The target is mouse group IIF secretory phospholipase A2 (isoform X1).

Target sequence: MSLCHLMVTTAHSSLLNLKSMVEAITHRNSILSFVGYGCYCGLGGRGHPMDEVDWCCHAHDCCYEKLFEQGCRPYVDHYDHRIENGTMIVCTELNETECDKQTCECDKSLTLCLKDHPYRNKYRGYFNVYCQGPTPNCSIYDPYPEEVTCGHGLPATPVST

Starting nanobody, numbered sequentially along its chain: QVQLVESGGGVVQPGRSLRLSCAASGSTSGILQTGWYRQAPGKQRELVASILIKRGGTNYADSVKGRFTISRDNSKNTMYLQMNSLKPEDTAVYYCYAEGLEDLDGGDFEVEEYWGQGTQVTVSS

Computed backbone of the complex, before any changes:
């Protein structure tokens, strides 16, 4: 055990929470199955999402960015959750801070999105160099983008489930 | 493992500018976010500015908004803090910080926090 490691960190990451949630609901190992999927699942983040799973990950990236801009630490904040009946995700009352509550909700939304859409092996391990086209703006997920509106009604983008 | 090395600190007069640099080395491909903290004598360490690697979102302490700008040069694995309109209250040791993914045995991973050794910034006549 290195003294330098003792100085670095003892934090448990919320990514372990996410891994547990995803595996319980989708029955897939989140590290092996989704890391590197498409253009947005894992560390990548550019171009047009490849499919519905990739869109789930884009939305999750935006969810985390919003938390980050509020001063939360979504990669390291802990939250409490449980899985009921193998299908229901509960972000529990033990989540005392708004950051913990919202990080749990970001992860819940991703997990349910991943469950609802087909996994395509051709996008597993997708190289980011092939991710082309405009990167969708996170504002497409805002509840009041614009109420904006400009008076026209809802955008036609497929961001909604 | 990630190693962070700061540079660019010094002594400057109020109203002047400094630019801090943080060079990252080692297993840098897993860095999720990076930033700057500072600690003045007798005070707790506080966030100054941070930036998400993946989407570029930033977060600034209220005391530095409009005066400080965080940025990255992806080609050099280097992060910068441009500090304009410096005040005596900005005097502190500034630490580079990163959160990065580290593999655990068995295909799991964890987020680790990395810190530089710090660079002194002193704002005084």
């Amino acid at each position: 055990m290195s003294l330098c490691h003792l100085m670095v960190t003892t934090a448990h990451s919320s990514l372990l929470n996410l891994k547990s949630m995803v595996e319980a609901i989708t029955h897939r190992n989140s590290i092996l199955s989704f890391v590197g999927y498409g253009c947005y699942c894992g560390l990548g983040g550019r171009g047009h999402p490849m499919d519905e799973v990739d869109w789930c990950c884009h939305a999750h990236d935006c969810c985390y960015e919003k938390l980050f801009e509020q001063g939360c630490r979504p990669y390291v904040d802990h939250y409490d959750h449980r899985i009921e009946n193998g299908t229901m995700i509960v972000c529990t009352e033990l989540n005392e801070t708004e950051c913990d509550k919202q990080t749990c909700e970001c992860d819940k939304s991703l997990t349910l999105c991943l469950k609802d859409h087909p996994y395509r092996n051709k996008y597993r391990g997708y190289f980011n160099v092939y991710c082309q086209g405009p990167t969708p703006n996170c504002s497409i997920y805002d509840p009041y983008p614009e109420e904006v509106t400009c008076g026209h009604g809802l955008p036609a983008t497929p961001v909604s489930t | 493992q990630v190693q962070l090395v700061e540079s660019g600190g010094g002594v400057v007069q109020p109203g002047r500018s400094l630019r801090l640099s943080c060079a990252a080395s080692g297993s840098t491909s897993g860095i999720l976010q990076t930033g700057w903290y500072r600690q003045a004598p007798g005070k707790q360490r506080e966030l100054v500015a941070s930036i998400l690697i993946k989407r570029g979102g930033t977060n600034y302490a209220d005391s530095v908004k409009g005066r400080f700008t965080i940025s990255r040069d992806n080609s050099k694995n280097t992060m910068y803090l441009q500090m304009n309109s410096l005040k005596p209250e900005d005097t502190a040791v500034y630490y580079c910080y990163a959160e990065g993914l580290e593999d655990l045995d068995g295909g799991d991973f964890e987020v680790e926090e990395y810190w530089g050794q710090g660079t002194q910034v002193t704002v005084s006549s």

Every structure and binding outcome described here is computed rather than measured.

How does the starting nanobody respond to G107→N, F109→L and E110→D in CDR3?

Result: The mutant scores about level with the start, which remains the running best. N107 reaches target I31, while L109 keeps the phenylalanine's I31 contact and adds target L15, K19 and a backbone hydrogen bond to S13. These extra contacts bring no clear predicted gain.

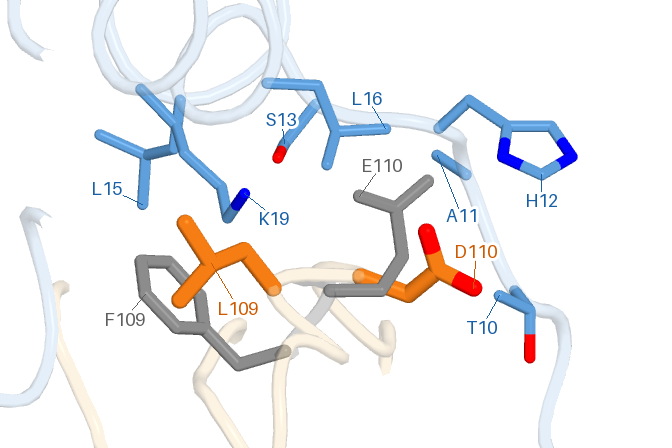
F109→L and E110→D near target S13, L15, L16 and K19, with old side chains gray, new ones orange and target residues blue. In every panel, a dashed line is a polar contact in that particular model; the discussion ignores those that don't recur across predictions.

What happens with G57→K and N59→D in CDR2, plus F109→V?

Result: By the model, this mutant is far less likely to bind. K57 forms a salt bridge with target E69, and D59 meets target F68. However, the glycine's backbone hydrogen bond to target E65 disappears, binder R55 leaves target D61, and the smaller V109 loses target I31. Those losses may outweigh the new charge pair.

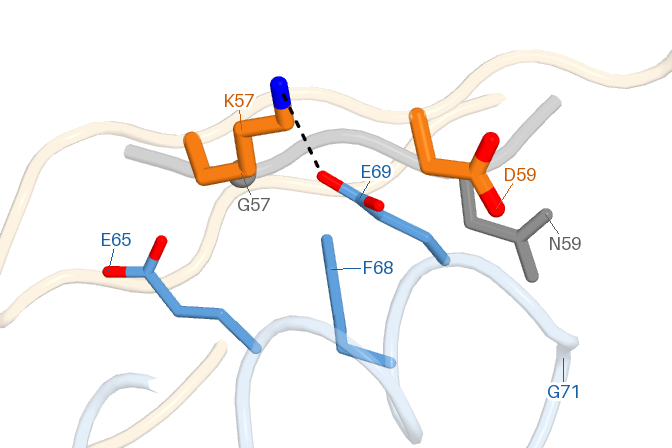
G57→K and N59→D beside target E65, F68, E69 and G71.

What do G57→A, G106→P, G107→N and E110→D do together?

Result: The combination is predicted to be helpful and becomes the running best. A57 trades the backbone hydrogen bond for packing against target E65 and F68. D110 hydrogen-bonds to target S13 and touches L16, both of which the glutamate only grazed. P106 may stiffen CDR3, but no mutation can be credited alone.

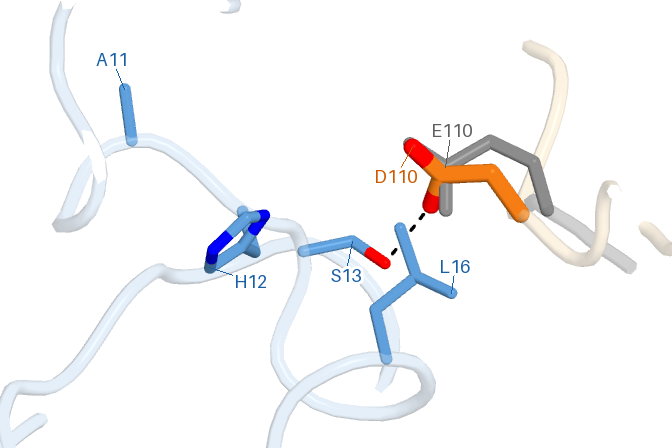
E110→D beside target A11, H12, S13 and L16.

How does the single CDR3 mutation D103→I fare?

Result: It scores above the running best and is carried forward. Neither side chain holds a steady target contact, so the effect may be indirect, through loop shape or the removal of a charge. Binder P106 now meets target L32, and binder N107 and D110 gain hydrogen bonds to target N29 and the S13 backbone, respectively. Binder E99 loses its salt bridge to target R73.

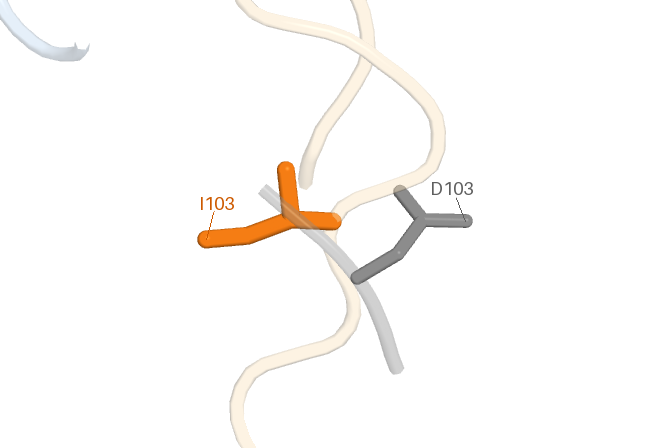
D103→I, with no target residue close enough to draw.

What follows from L52→R, Y97→F, F109→L and E113→Q?

Result: The set is predicted to be very harmful, and the model cannot place the nanobody reliably. L52 had rested against target E65, F68 and Y75, a largely aromatic patch that may disfavor arginine. The mutant also lacks the Y97 hydroxyl and E113 charge that engaged target R73.

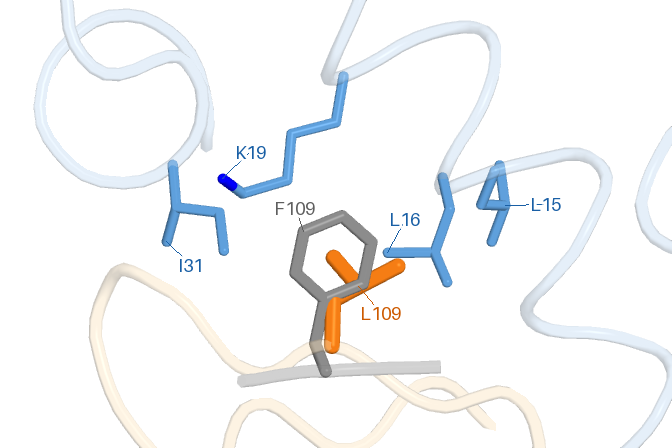
F109→L with target L15, L16, K19 and I31.

What about S50→K, R55→E, N59→D and L101→I?

Result: This mutant scores far below the running best, with no dependable binding geometry. R55 had paired with target E65 and lain against D61, so a glutamate there plausibly meets repulsion. Changing S50 and N59, both against target F68, may add to the cost.

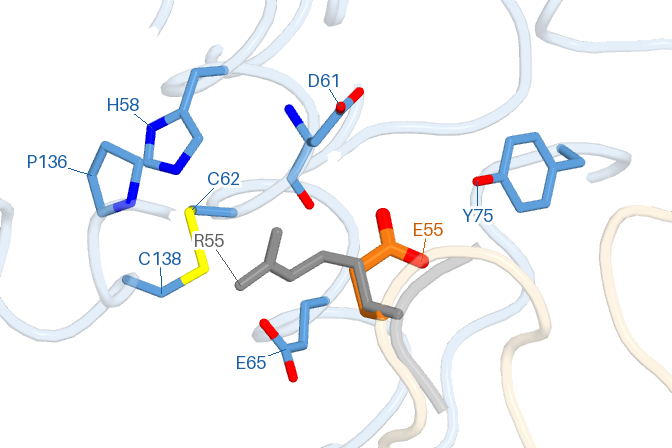
R55→E among target residues including D61, C62, E65 and C138.

What is the effect of E113→Y alone?

Result: The mutant is less likely to bind, by the model. Tyrosine preserves this CDR3 position's contact with target V76 but cannot replace the salt bridge to R73. Other CDR3 contacts shift too, yet the simplest inference is that the negative charge matters.

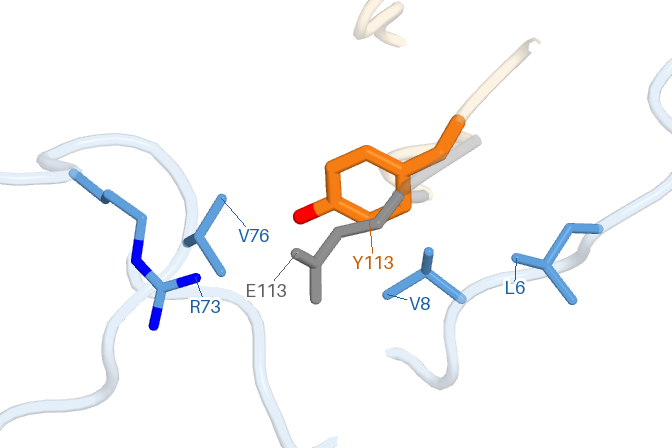
E113→Y near target L6, V8, R73 and V76.

How does the design respond to L32→P, Y97→K and F109→D?

Result: It falls far below the running best, and its position on the target becomes uncertain. Binder L32, in CDR1, had touched target Y75, and proline could distort that loop. K97 would put a positive charge near target R73, and D109 a negative one among hydrophobic target L15, L16 and I31. Any of these could be responsible.

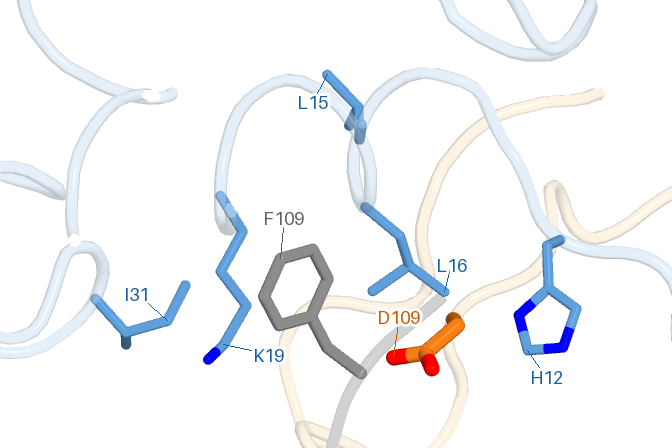
F109→D, laid onto the earlier design's pose, with target L15, L16, K19 and I31.

What does the reversal D110→E do?

Result: It is predicted to be harmless but offers no clear gain, so D110 stays. The longer glutamate gives up the hydrogen bonds to target S13 and the contact with L16, while binder N107 gains a backbone hydrogen bond to target K19. The aspartate's contacts therefore seem dispensable.

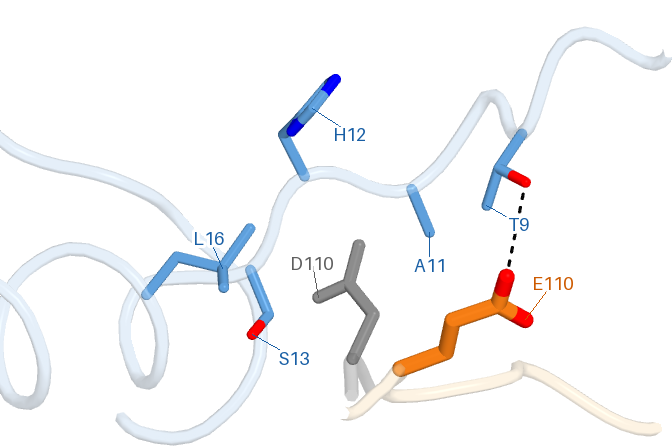
D110→E near target A11, H12, S13 and L16.

Where do L32→W, L52→Y, R55→V and T58→L leave the design?

Result: The model finds binding far less likely and settles on no trustworthy arrangement. Both original leucines had touched target Y75, where bulky rings may crowd the fit. Valine also cannot make the salt bridge from binder R55 to target E65.

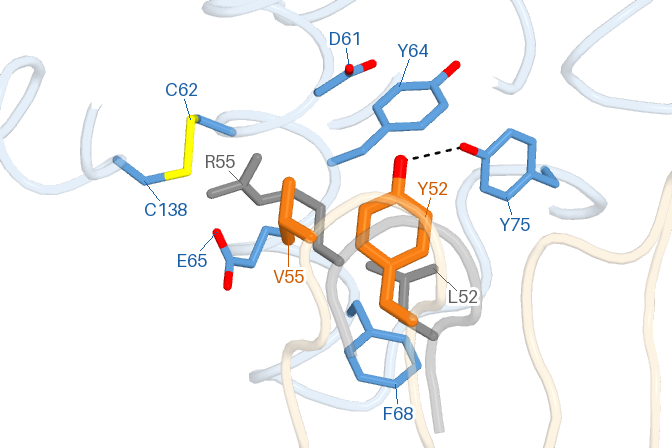
R55→V and L52→Y with target D61, Y64, E65, F68 and Y75.

What comes of Q33→L, L52→M and F109→L?

Result: This mutant scores above the running best and replaces it. L33 in CDR1 keeps target F68 and adds Y75, while flexible M52 retains the leucine's partners and reaches target Y64. L109 touches the same residues as the phenylalanine did. Fuller hydrophobic cover of the aromatic patch is a plausible explanation, though the mutations are not tested separately.

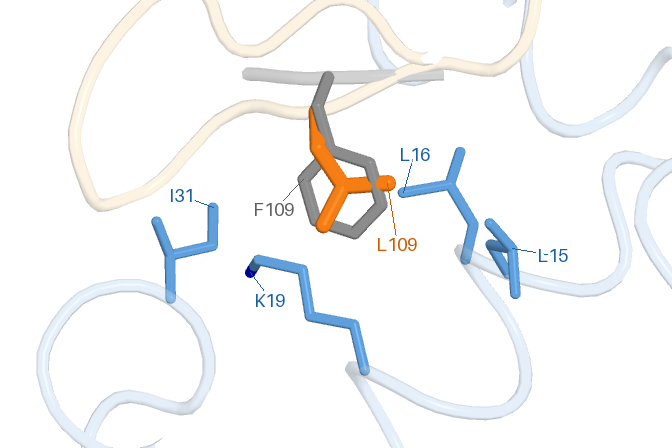
F109→L against target L15, L16, K19 and I31.

How do N59→R, L101→G, L104→F and D110→S fare?

Result: Predicted binding is about unchanged, and the running best stands. R59 spreads over target F68, E69 and G71 but loses the asparagine's hydrogen bond to the F68 backbone. F104 reaches target V35 and L43, where the leucine had no lasting contact, while binder N107 loses hydrogen bonds. Gains and losses may cancel.

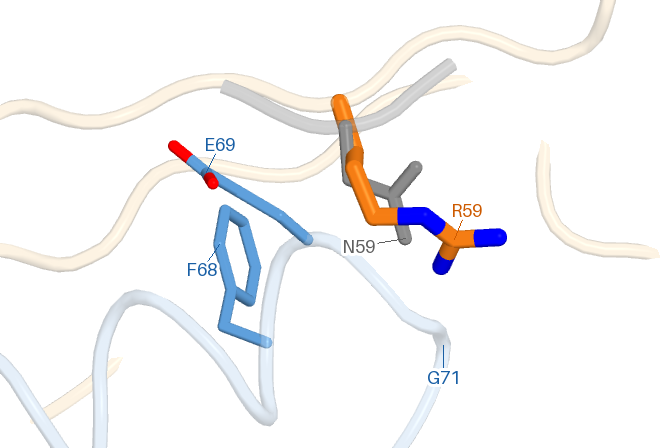
N59→R beside target F68, E69 and G71.

What happens with A57→V, E99→R and D108→Y?

Result: Together they are predicted to be strongly harmful, leaving no reliably modelled complex. In the running best, E99 again forms a salt bridge with target R73, so arginine would bring like charges together. Valine may also be too bulky where A57 meets target E65 and F68. D108 had only brushed the target.

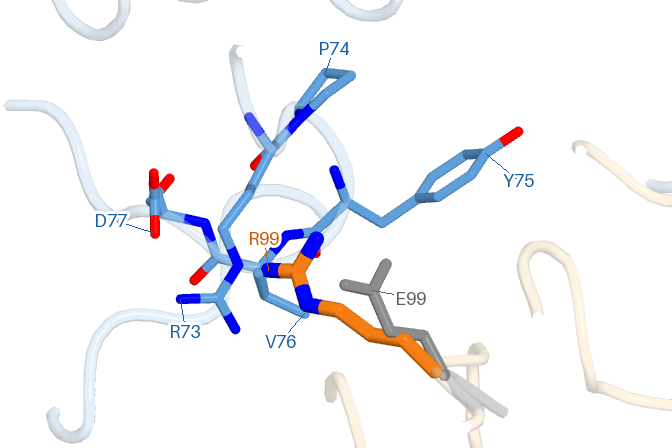
E99→R, laid onto the earlier design's pose, near target R73, Y75 and V76.

What do the CDR2 mutations G56→D, T58→R and N59→L do?

Result: By the model, the mutant is more likely to bind, and it becomes the running best. L59 exchanges a hydrogen bond to the target F68 backbone for packing across F68 and E69, and binder L101 gains target L43. D56 has no stable contact and R58 only skims target F68, so the contacts leave their contributions unexplained.

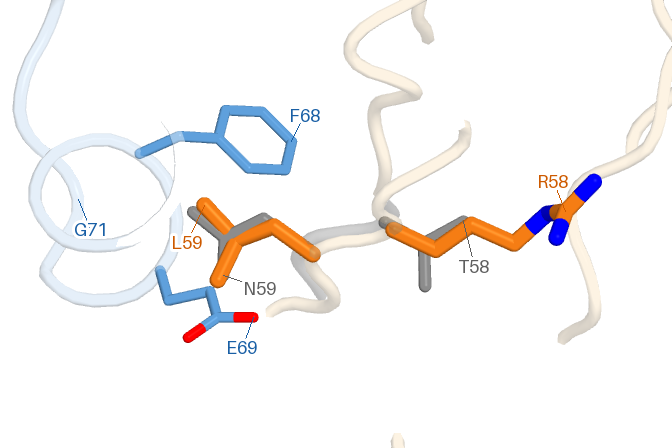
N59→L and T58→R near target F68, E69 and G71.

How does a mutant with S50→D, L59→Y and D110→E compare?

Result: It scores below the running best. D50 gains a salt bridge to target R73, but binder E113 loses its own, suggesting an exchange of partners. Y59 keeps target F68 and swaps E69 for G71. E110 drops the hydrogen bond to target S13, although that mutation alone was about neutral earlier.

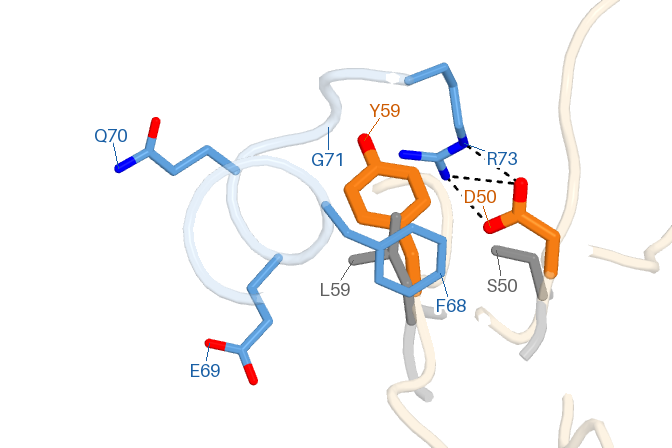
L59→Y and S50→D with target F68, E69, G71 and R73.

What is the effect of R58→T, L59→N, D105→G and L109→F?

Result: The set is predicted to be harmful and is not kept. N59 recovers its hydrogen bond to the target F68 backbone but leaves E69, and F109 adds target L16 and K19. Meanwhile binder L101, I103 and P106 lose contacts with target L43, I31 and N29, respectively, perhaps because CDR3 rearranges.

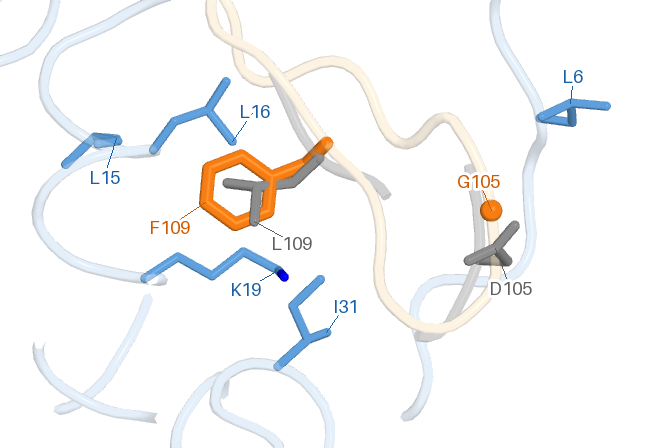
L109→F and D105→G near target L15, L16, K19 and I31.

Which design is best overall?

It carries Q33→L, L52→M, G56→D, G57→A, T58→R, N59→L, D103→I, G106→P, G107→N, F109→L and E110→D. It scores far above the start, and its interface is predicted with confidence.

Its sequence: QVQLVESGGGVVQPGRSLRLSCAASGSTSGILLTGWYRQAPGKQRELVASIMIKRDARLYADSVKGRFTISRDNSKNTMYLQMNSLKPEDTAVYYCYAEGLEILDPNDLDVEEYWGQGTQVTVSS

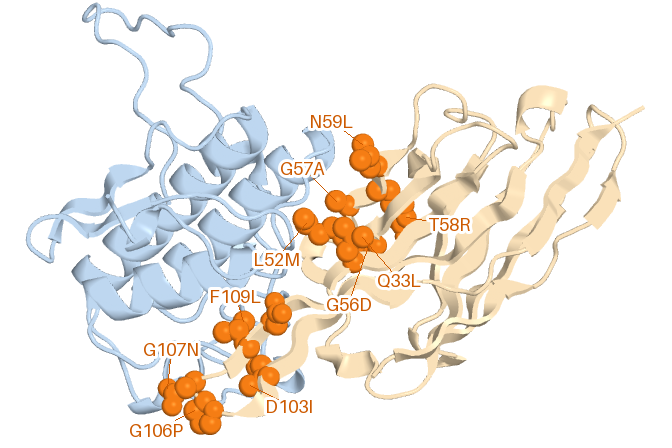
The whole final complex, with the target pale blue, the binder pale orange and side chains that differ from the start as orange spheres.

What does this target want from a binder?

The predictions favor hydrophobic side chains around target Y64, F68 and Y75: binder L32, L33, M52 and L59, with a small alanine at 57. They also favor matched charges, with binder K54 and R55 facing target D61 and E65, and binder E113 facing target R73. K54 is never varied, so its role rests on contacts alone.

In CDR3, they favor isoleucine over aspartate at 103, and leucine or phenylalanine at 109 against target L15 and I31. Binder V111 covers target L15 and V76, while position 110 is tolerant.

The predictions argue against removing the charge at binder 113. Less certainly, because these mutations come in groups, they disfavor reversing the charge at 55 or 99, adding charge at 50, 52, 97 or 109, enlarging 57 beyond alanine, and placing proline or tryptophan at 32. Extra contacts alone do not ensure better predicted binding.